Biochemist: The target is a DUF302 domain-containing protein from Streptomyces: MTAPRTITLSTVDHGNVTVPEPSWCTGHDGQQPGHRVDIVHKGPDIVLGFLGAEVLAAGLAQCPFTTVAGPELGGPTVGVSVYPPGRVLTPVALYDLAATLDTYADRLRALADELTAILAGGEH

The starting nanobody is: QVQLVETGGGLVQPGGSLRLSCTASGFNFDNFGMNWVRQAPGKGLEWLSGIDDRGGYTSYADSVKGRFTISRDNAKNTLYLQMNSLQPDDTAVYFCARAKHPLGPIGRDEIAYWGQGTQVTVSS

The predicted pose of the binder on its target:
């Protein structure tokens, strides 16, 4: 493995901070200086849209100095940022979300069958 | 320090439109979800809309859905709210608001900073 690329970012509280720049990061151009704790690397988003509504958005992310913690959260390591939850998830948590979405799709199909029966006058 | 400056308010007739802008400084704008909230005279804060850090996910309160559109331009550190079909009940001070943490949840209870606001008055 080659040495990681780095980037130097200005901060308002720690001067210039040099961090690894992941290959998937889309960059930091044009950013104003912020706090070191708020440094973020972000990859491209994938978006689930339906009828003009944006239902989910997800992408690779890393907040190397974050203090946000939890059992499903990646902390300062690489994870996946997901909205609407507003969480940066571990691989296990992301697979769990995917399985939940699979199950929800089945529930939508069952509800569509129920609606079809109602509209056909099957309500008793 | 974190600064959010709202502009674009004013007096408009019922049925009219306004576009609000919010210029951000003092933090890494493109790492944070953003919100619009308003406060009508004698009332509490009402959350209107939120947008994730790169604009891949948006959400709206029922009271403004279909009439208001949130957007952002990260290259300009600017958040926007396009308001159409304005009615007297939309009269309020409108605030641009930043989420608590980078890539964190958006919504009323997740706001850490907001601006001084811009007045919108809808009157004949």
């Amino acid at each position: 493995m080659t040495a990681p690329r780095t980037i130097t970012l200005s901060t308002v509280d720690h001067g210039n901070v040099t961090v690894p720049e992941p290959s998937w990061c889309t960059g930091h151009d044009g950013q104003q200086p912020g706090h070191r704790v708020d440094i973020v690397h972000k990859g491209p988003d994938i978006v689930l849209g339906f009828l003009g509504a944006e239902v989910l958005a997800a992408g690779l992310a890393q907040c190397p100095f974050t203090t946000v913690a939890g059992p499903e959260l990646g902390g300062p390591t690489v994870g996946v940022s997901v909205y609407p939850p507003g969480r940066v998830l571990t691989p296990v948590a992301l697979y769990d979300l995917a399985a939940t979405l699979d199950t929800y799709a089945d529930r939508l199909r069952a509800l569509a069958d129920e609606l079809t029966a109602i509209l056909a006058g099957g309500e008793h | 320090q974190v600064q959010l400056v709202e502009t674009g308010g004013g007096l408009v007739q019922p049925g009219g439109s306004l576009r609000l802008s919010c210029t951000a400084s003092g933090f890494n704008f493109d790492n944070f979800g953003m919100n619009w909230v308003r406060q009508a005279p004698g009332k509490g804060l009402e959350w209107l809309s939120g947008i994730d850090d790169r604009g891949g996910y948006t959400s709206y309160a029922d009271s403004v859905k279909g009439r208001f559109t949130i957007s952002r331009d990260n290259a300009k550190n600017t958040l926007y709210l396009q308001m159409n079909s304005l009615q007297p009940d939309d009269t309020a001070v409108y605030f641009c608001a930043r989420a608590k943490h980078p890539l964190g949840p958006i919504g009323r209870d997740e706001i850490a900073y907001w601006g001084q606001g811009t007045q919108v008055t809808v009157s004949s």

How does it sit?

Structural biologist: Every structure and outcome here is predicted rather than measured. Numbering is sequential along each chain, without an antibody scheme. CDR1 lies along target loop residues Q31, Q32, D38 and V40. CDR2 meets the target's charged K42 and D45 and aromatic Y83, while CDR3 covers target V40, V68 and V88 and hydrogen-bonds to Y83. This design is our initial reference, the running best on which each trial builds.

Biochemist: What happens with F27I+P102K?

Structural biologist: Binder F27 grazes target Q32 through G34, and P102 rests against target D38 and V40. The pair is predicted to be very harmful. No reliable pose emerges, so contacts cannot explain why.

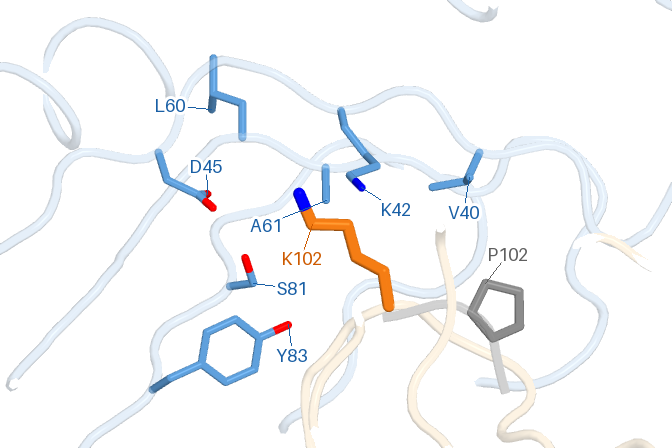
P102K near target V40, K42 and Y83, with the old side chain gray, the new orange and target residues blue. Each close-up shows one of several predicted models, with close polar atoms joined by dashes; the text follows the consensus of the predictions, so the two can differ.

Biochemist: And H101L+G104N?

Structural biologist: In CDR3, H101 touches target V68, and the G104 backbone hydrogen-bonds to target Y83. This is also predicted to be very harmful, again without a dependable pose. Glycine may permit a backbone shape the loop needs, though its effect isn't isolated.

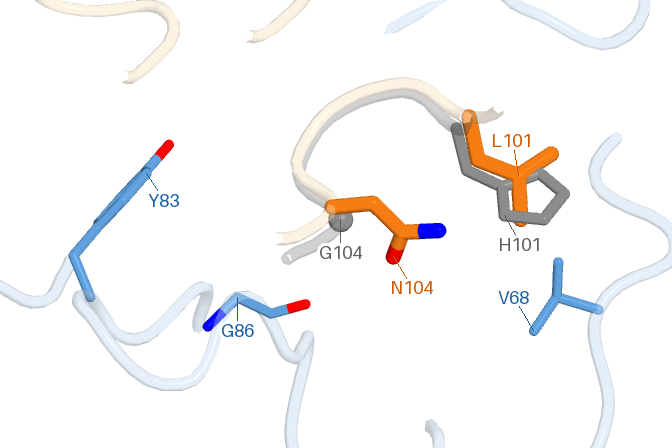
H101L+G104N beside target V68, Y83 and G86.

Biochemist: What about D52N+G56H?

Structural biologist: In CDR2, D52 touches target Y83 close to the like-charged D45, while G56 skims target V47 and E54. The prediction is helpful, making this the reference. N52 keeps the Y83 contact, and H56 hydrogen-bonds to D45 and leans on V47. Both relieving repulsion and adding contact plausibly contribute.

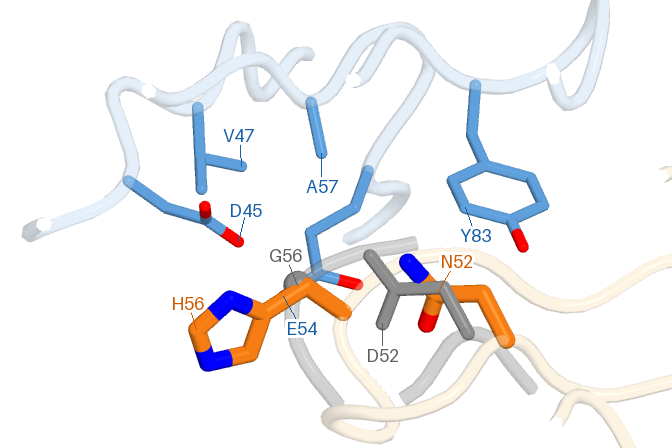
D52N+G56H beside target D45, V47 and Y83.

Biochemist: How does N52F+H56Y fare?

Structural biologist: It replaces those same partners of target Y83, D45 and V47, and is predicted to be harmful. F52 still meets Y83, but Y56 trades the D45 bond for contact with target E54 and A57. CDR3 loses its backbone bonds to Y83, suggesting that the larger rings disturb the neighbouring loop.

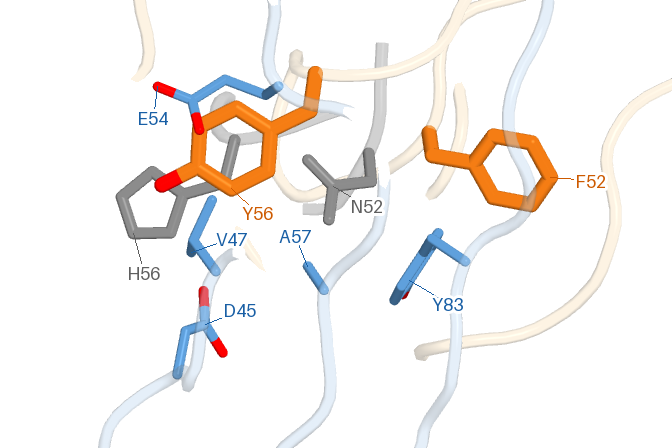
N52F+H56Y near target D45, E54, A57 and Y83.

Biochemist: And D30Y+R54N?

Structural biologist: Binder D30 hydrogen-bonds to target Q31 and, through its backbone, K42. Binder R54 forms a salt bridge with target D45 and bonds to the G43 backbone. The substitutions are predicted to be very harmful. Y30 stays against Q31 and N54 hardly reaches D45, so the lost polar bonds are a likely cause.

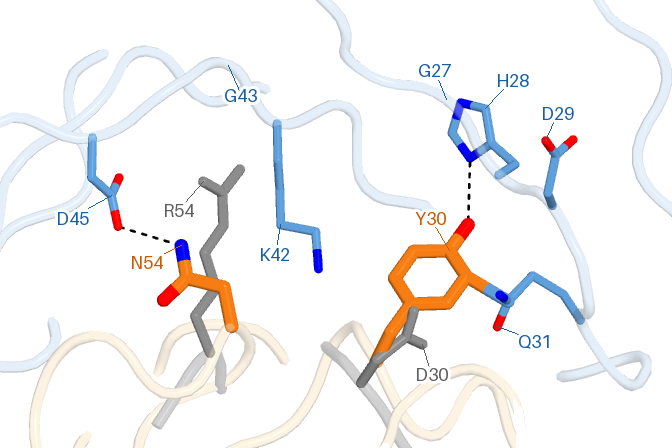
D30Y+R54N near target Q31, K42, G43 and D45.

Biochemist: What does D30N+G33A do?

Structural biologist: Binder D30 has those Q31 and K42 contacts, while G33 has no consistent partner. This pair is predicted to be helpful and carries forward. N30 still touches Q31 and bonds to K42, A33 brushes target Y83, and binder I106 settles against that ring too. A snugger fit there may help, as may removing a charge.

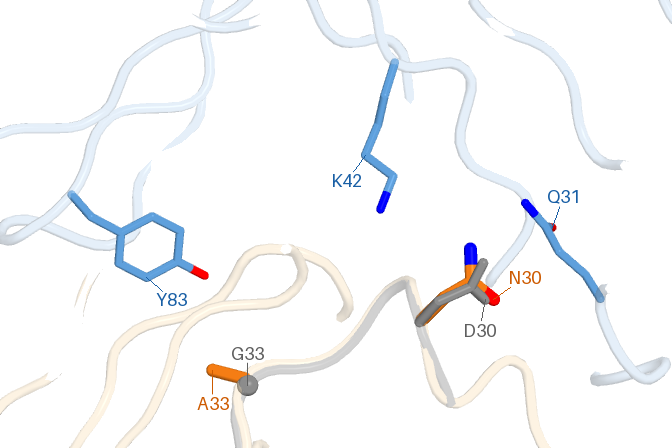
D30N+G33A beside target Q31, K42 and Y83.

Biochemist: And H56Y+P105G?

Structural biologist: Binder H56 bonds to target D45, and P105 lies against target G86 and R87. The result is predicted to be very harmful. Y56 touches D45 and V47 without the hydrogen bond, and G105 makes only glancing contact. Losing that bond or proline's rigidity could be responsible.

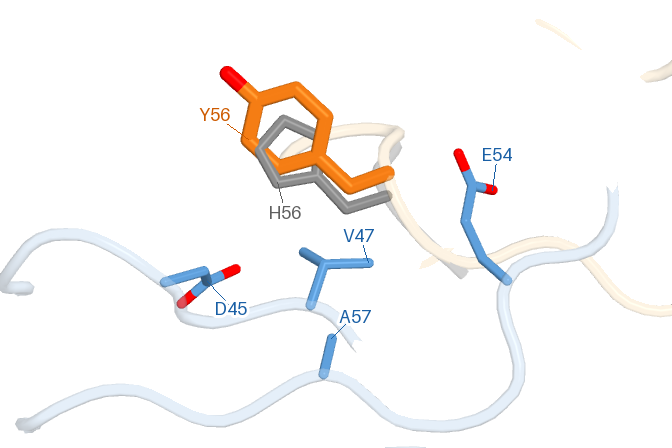
H56Y beside target D45 and V47.

Biochemist: What about G26L+L103M?

Structural biologist: Binder G26 skims target Q32 through H35, and L103 nestles against target V40 and V88. Together the substitutions are predicted to be harmful. L26 remains peripheral, while M103 keeps leucine's contacts and adds target K42, so the contacts offer no clear explanation.

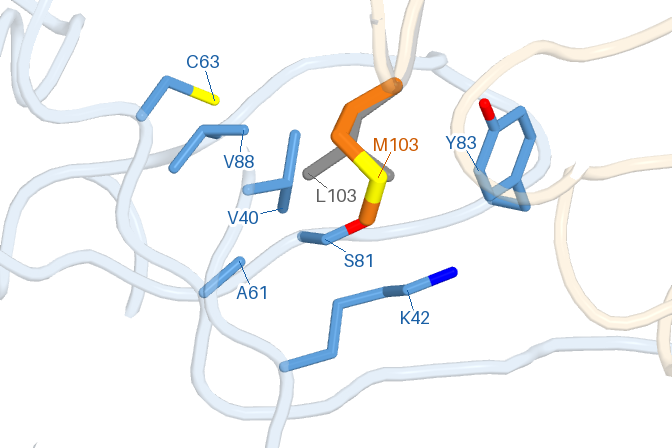
L103M among target V40, K42, Y83 and V88.

Biochemist: How about H101F+G104R?

Structural biologist: Binder H101 meets target V68, and G104 bonds to target Y83. The prediction is harmful. Both contacts survive, but R104 brings a positive charge near target R87, which probably repels it.

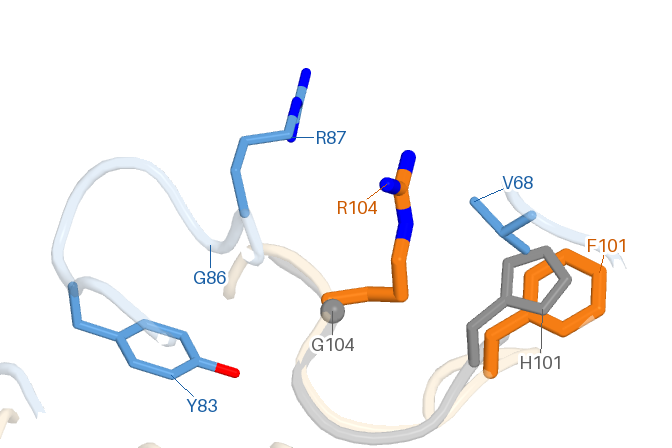
H101F+G104R near target V68, Y83 and R87.

Biochemist: And T58I+G104I?

Structural biologist: Binder T58 has no regular partner, whereas G104 has its Y83 bond. This trial is predicted to be very harmful. I58 stays out of contact, and I104 loses the bond and touches target L73 instead. Binder A24 and N30 lose backbone bonds too. A branched side chain may fit poorly in glycine's place.

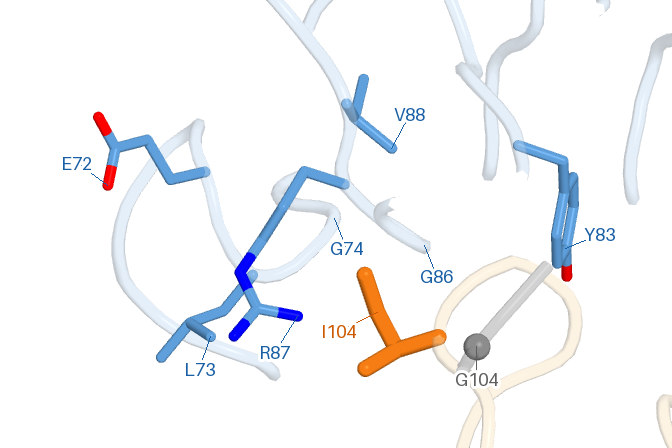
G104I near target L73, Y83 and R87.

Biochemist: What comes of F29Q+R54Y?

Structural biologist: Binder F29 grazes target Q32, while R54 lies against target K42 and D45 and bonds to G43. The pair is predicted to be harmful. Q29 loses contact, and Y54 keeps the G43 bond and adds one to target T26. However, binder N31 loses its bonds to target D38 and K42, perhaps because F29 supports CDR1 from within.

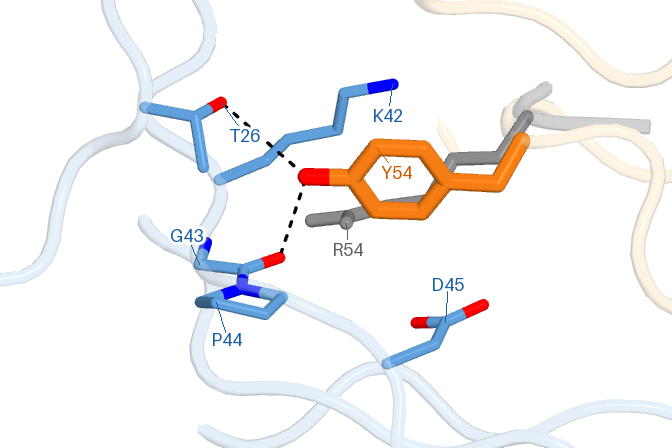
R54Y beside target T26, K42, G43 and D45.

Biochemist: And G26R+R108L?

Structural biologist: Binder G26 lightly touches the target's Q32 loop, and R108 has no lasting contact. The combination is predicted to be helpful and becomes the reference. Neither new side chain engages the target closely, but binder E110 gains a salt bridge with target R87. Removing R108 might free E110, though that is an inference.

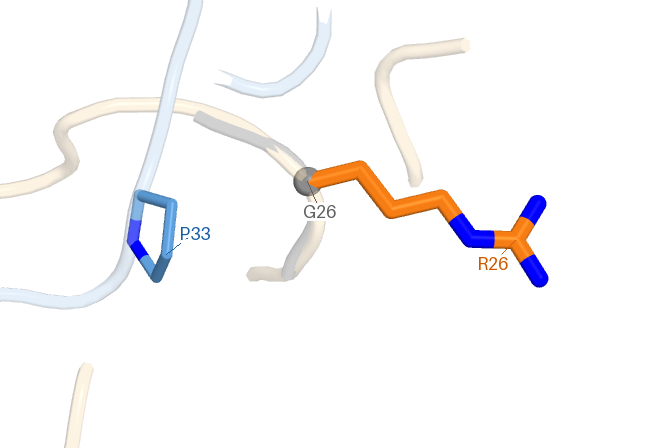
G26R near target P33.

Biochemist: What about D53R+Y57E?

Structural biologist: Binder D53 forms a salt bridge with target K42, and Y57 covers target V55, Y83 and P84. Replacing them is predicted to be very harmful. The pose shifts, with R53 pairing with target D45 but sitting near the positive K42, and E57 scarcely reaching P84. Charge reversal and lost aromatic packing probably both matter.

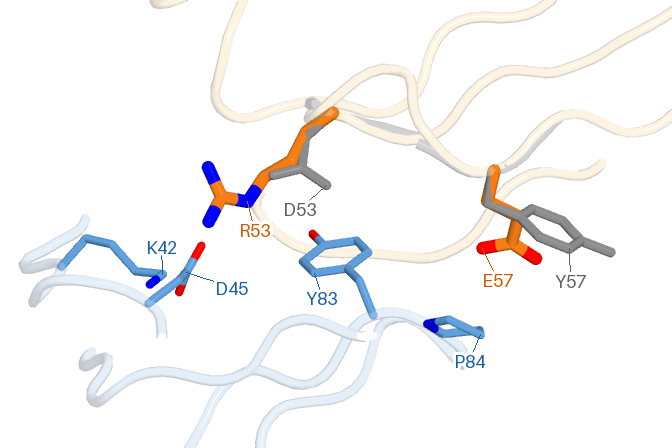
D53R+Y57E near target K42, D45, Y83 and P84, with the old binder laid onto the new pose.

Biochemist: And N30G+D53A?

Structural biologist: Binder N30 bonds to target Q31, and D53 pairs with target K42. Again the prediction is very harmful. G30 retains only its backbone bond to K42, and A53 cannot form the salt bridge, a likely source of the penalty.

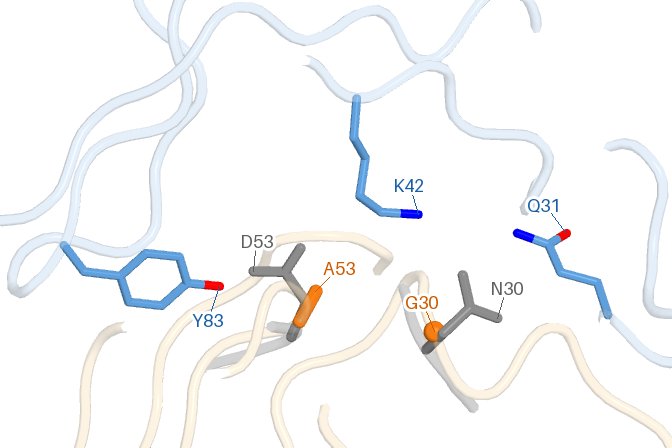
N30G+D53A beside target Q31, K42 and Y83.

Biochemist: How does D53V+R98L do?

Structural biologist: Binder D53 holds that bridge, while R98 just brushes target D38. These substitutions are predicted to be very harmful. V53 rests on target Y83, and L98 has no stable contact. Every D53 replacement loses the bridge and fares badly, which implicates it, although each comes with another substitution.

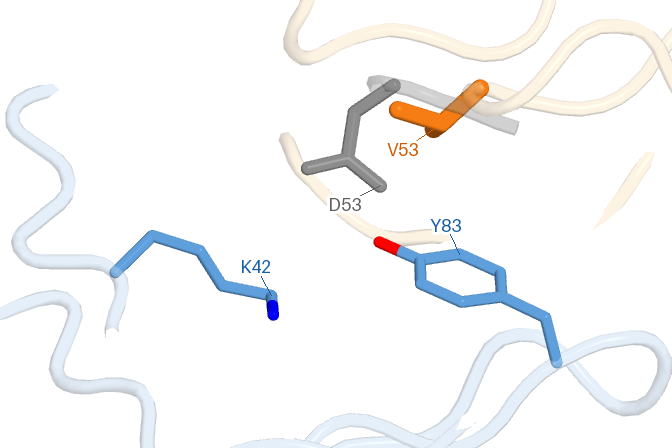
D53V beside target K42 and Y83.

Biochemist: And R54K+H101T?

Structural biologist: Binder R54 engages target K42, G43 and D45, and H101 touches target V68. This is predicted to be harmless, about level with the reference, which stays. K54 preserves the G43 bond and D45 salt bridge, and T101 still meets V68. That likely explains the tolerance, even though binder E110 loses its bridge.

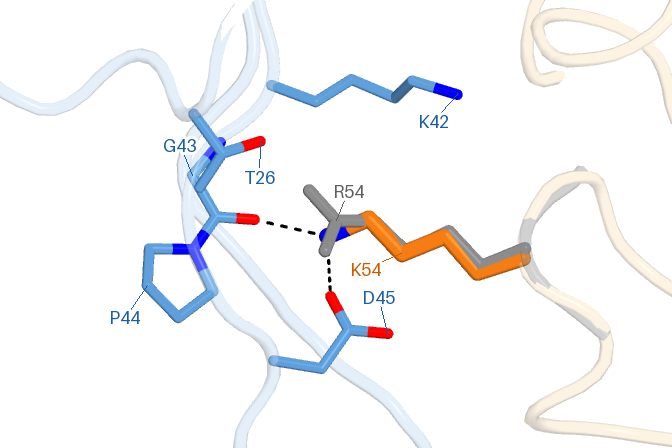
R54K beside target K42, G43 and D45.

Biochemist: Which design is best overall?

Structural biologist: The one carrying G26R+D30N+G33A+D52N+G56H+R108L. It is predicted to be far better than the start, with a confidently modelled interface: QVQLVETGGGLVQPGGSLRLSCTASRFNFNNFAMNWVRQAPGKGLEWLSGINDRGHYTSYADSVKGRFTISRDNAKNTLYLQMNSLQPDDTAVYFCARAKHPLGPIGLDEIAYWGQGTQVTVSS

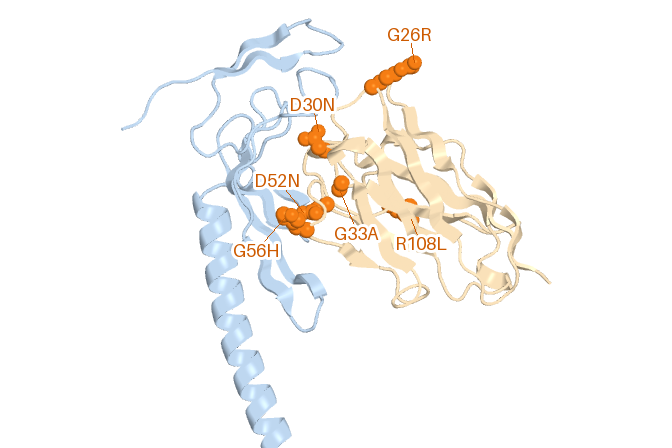
The final complex, with the target pale blue, the binder pale orange and side chains that differ from the start as orange spheres.

Biochemist: What does this target want from a binder?

Structural biologist: Since substitutions come in pairs, individual roles are inferred. The predictions favor a CDR2 that complements target K42 and D45: an acid at 53, arginine or lysine at 54, neutral asparagine at 52 and a hydrogen-bonding histidine at 56. They favor surrounding target Y83 with binder Y57, I106 and the backbone of L103 and G104, with P102 and P105 retained. In CDR1, they favor polar N30 and N31 against the target's loops, while position 101 appears to accept threonine as well as histidine. They disfavor losing the acid at 53, putting tyrosine at 56, removing the positive charge at 54, or replacing the glycine at 104.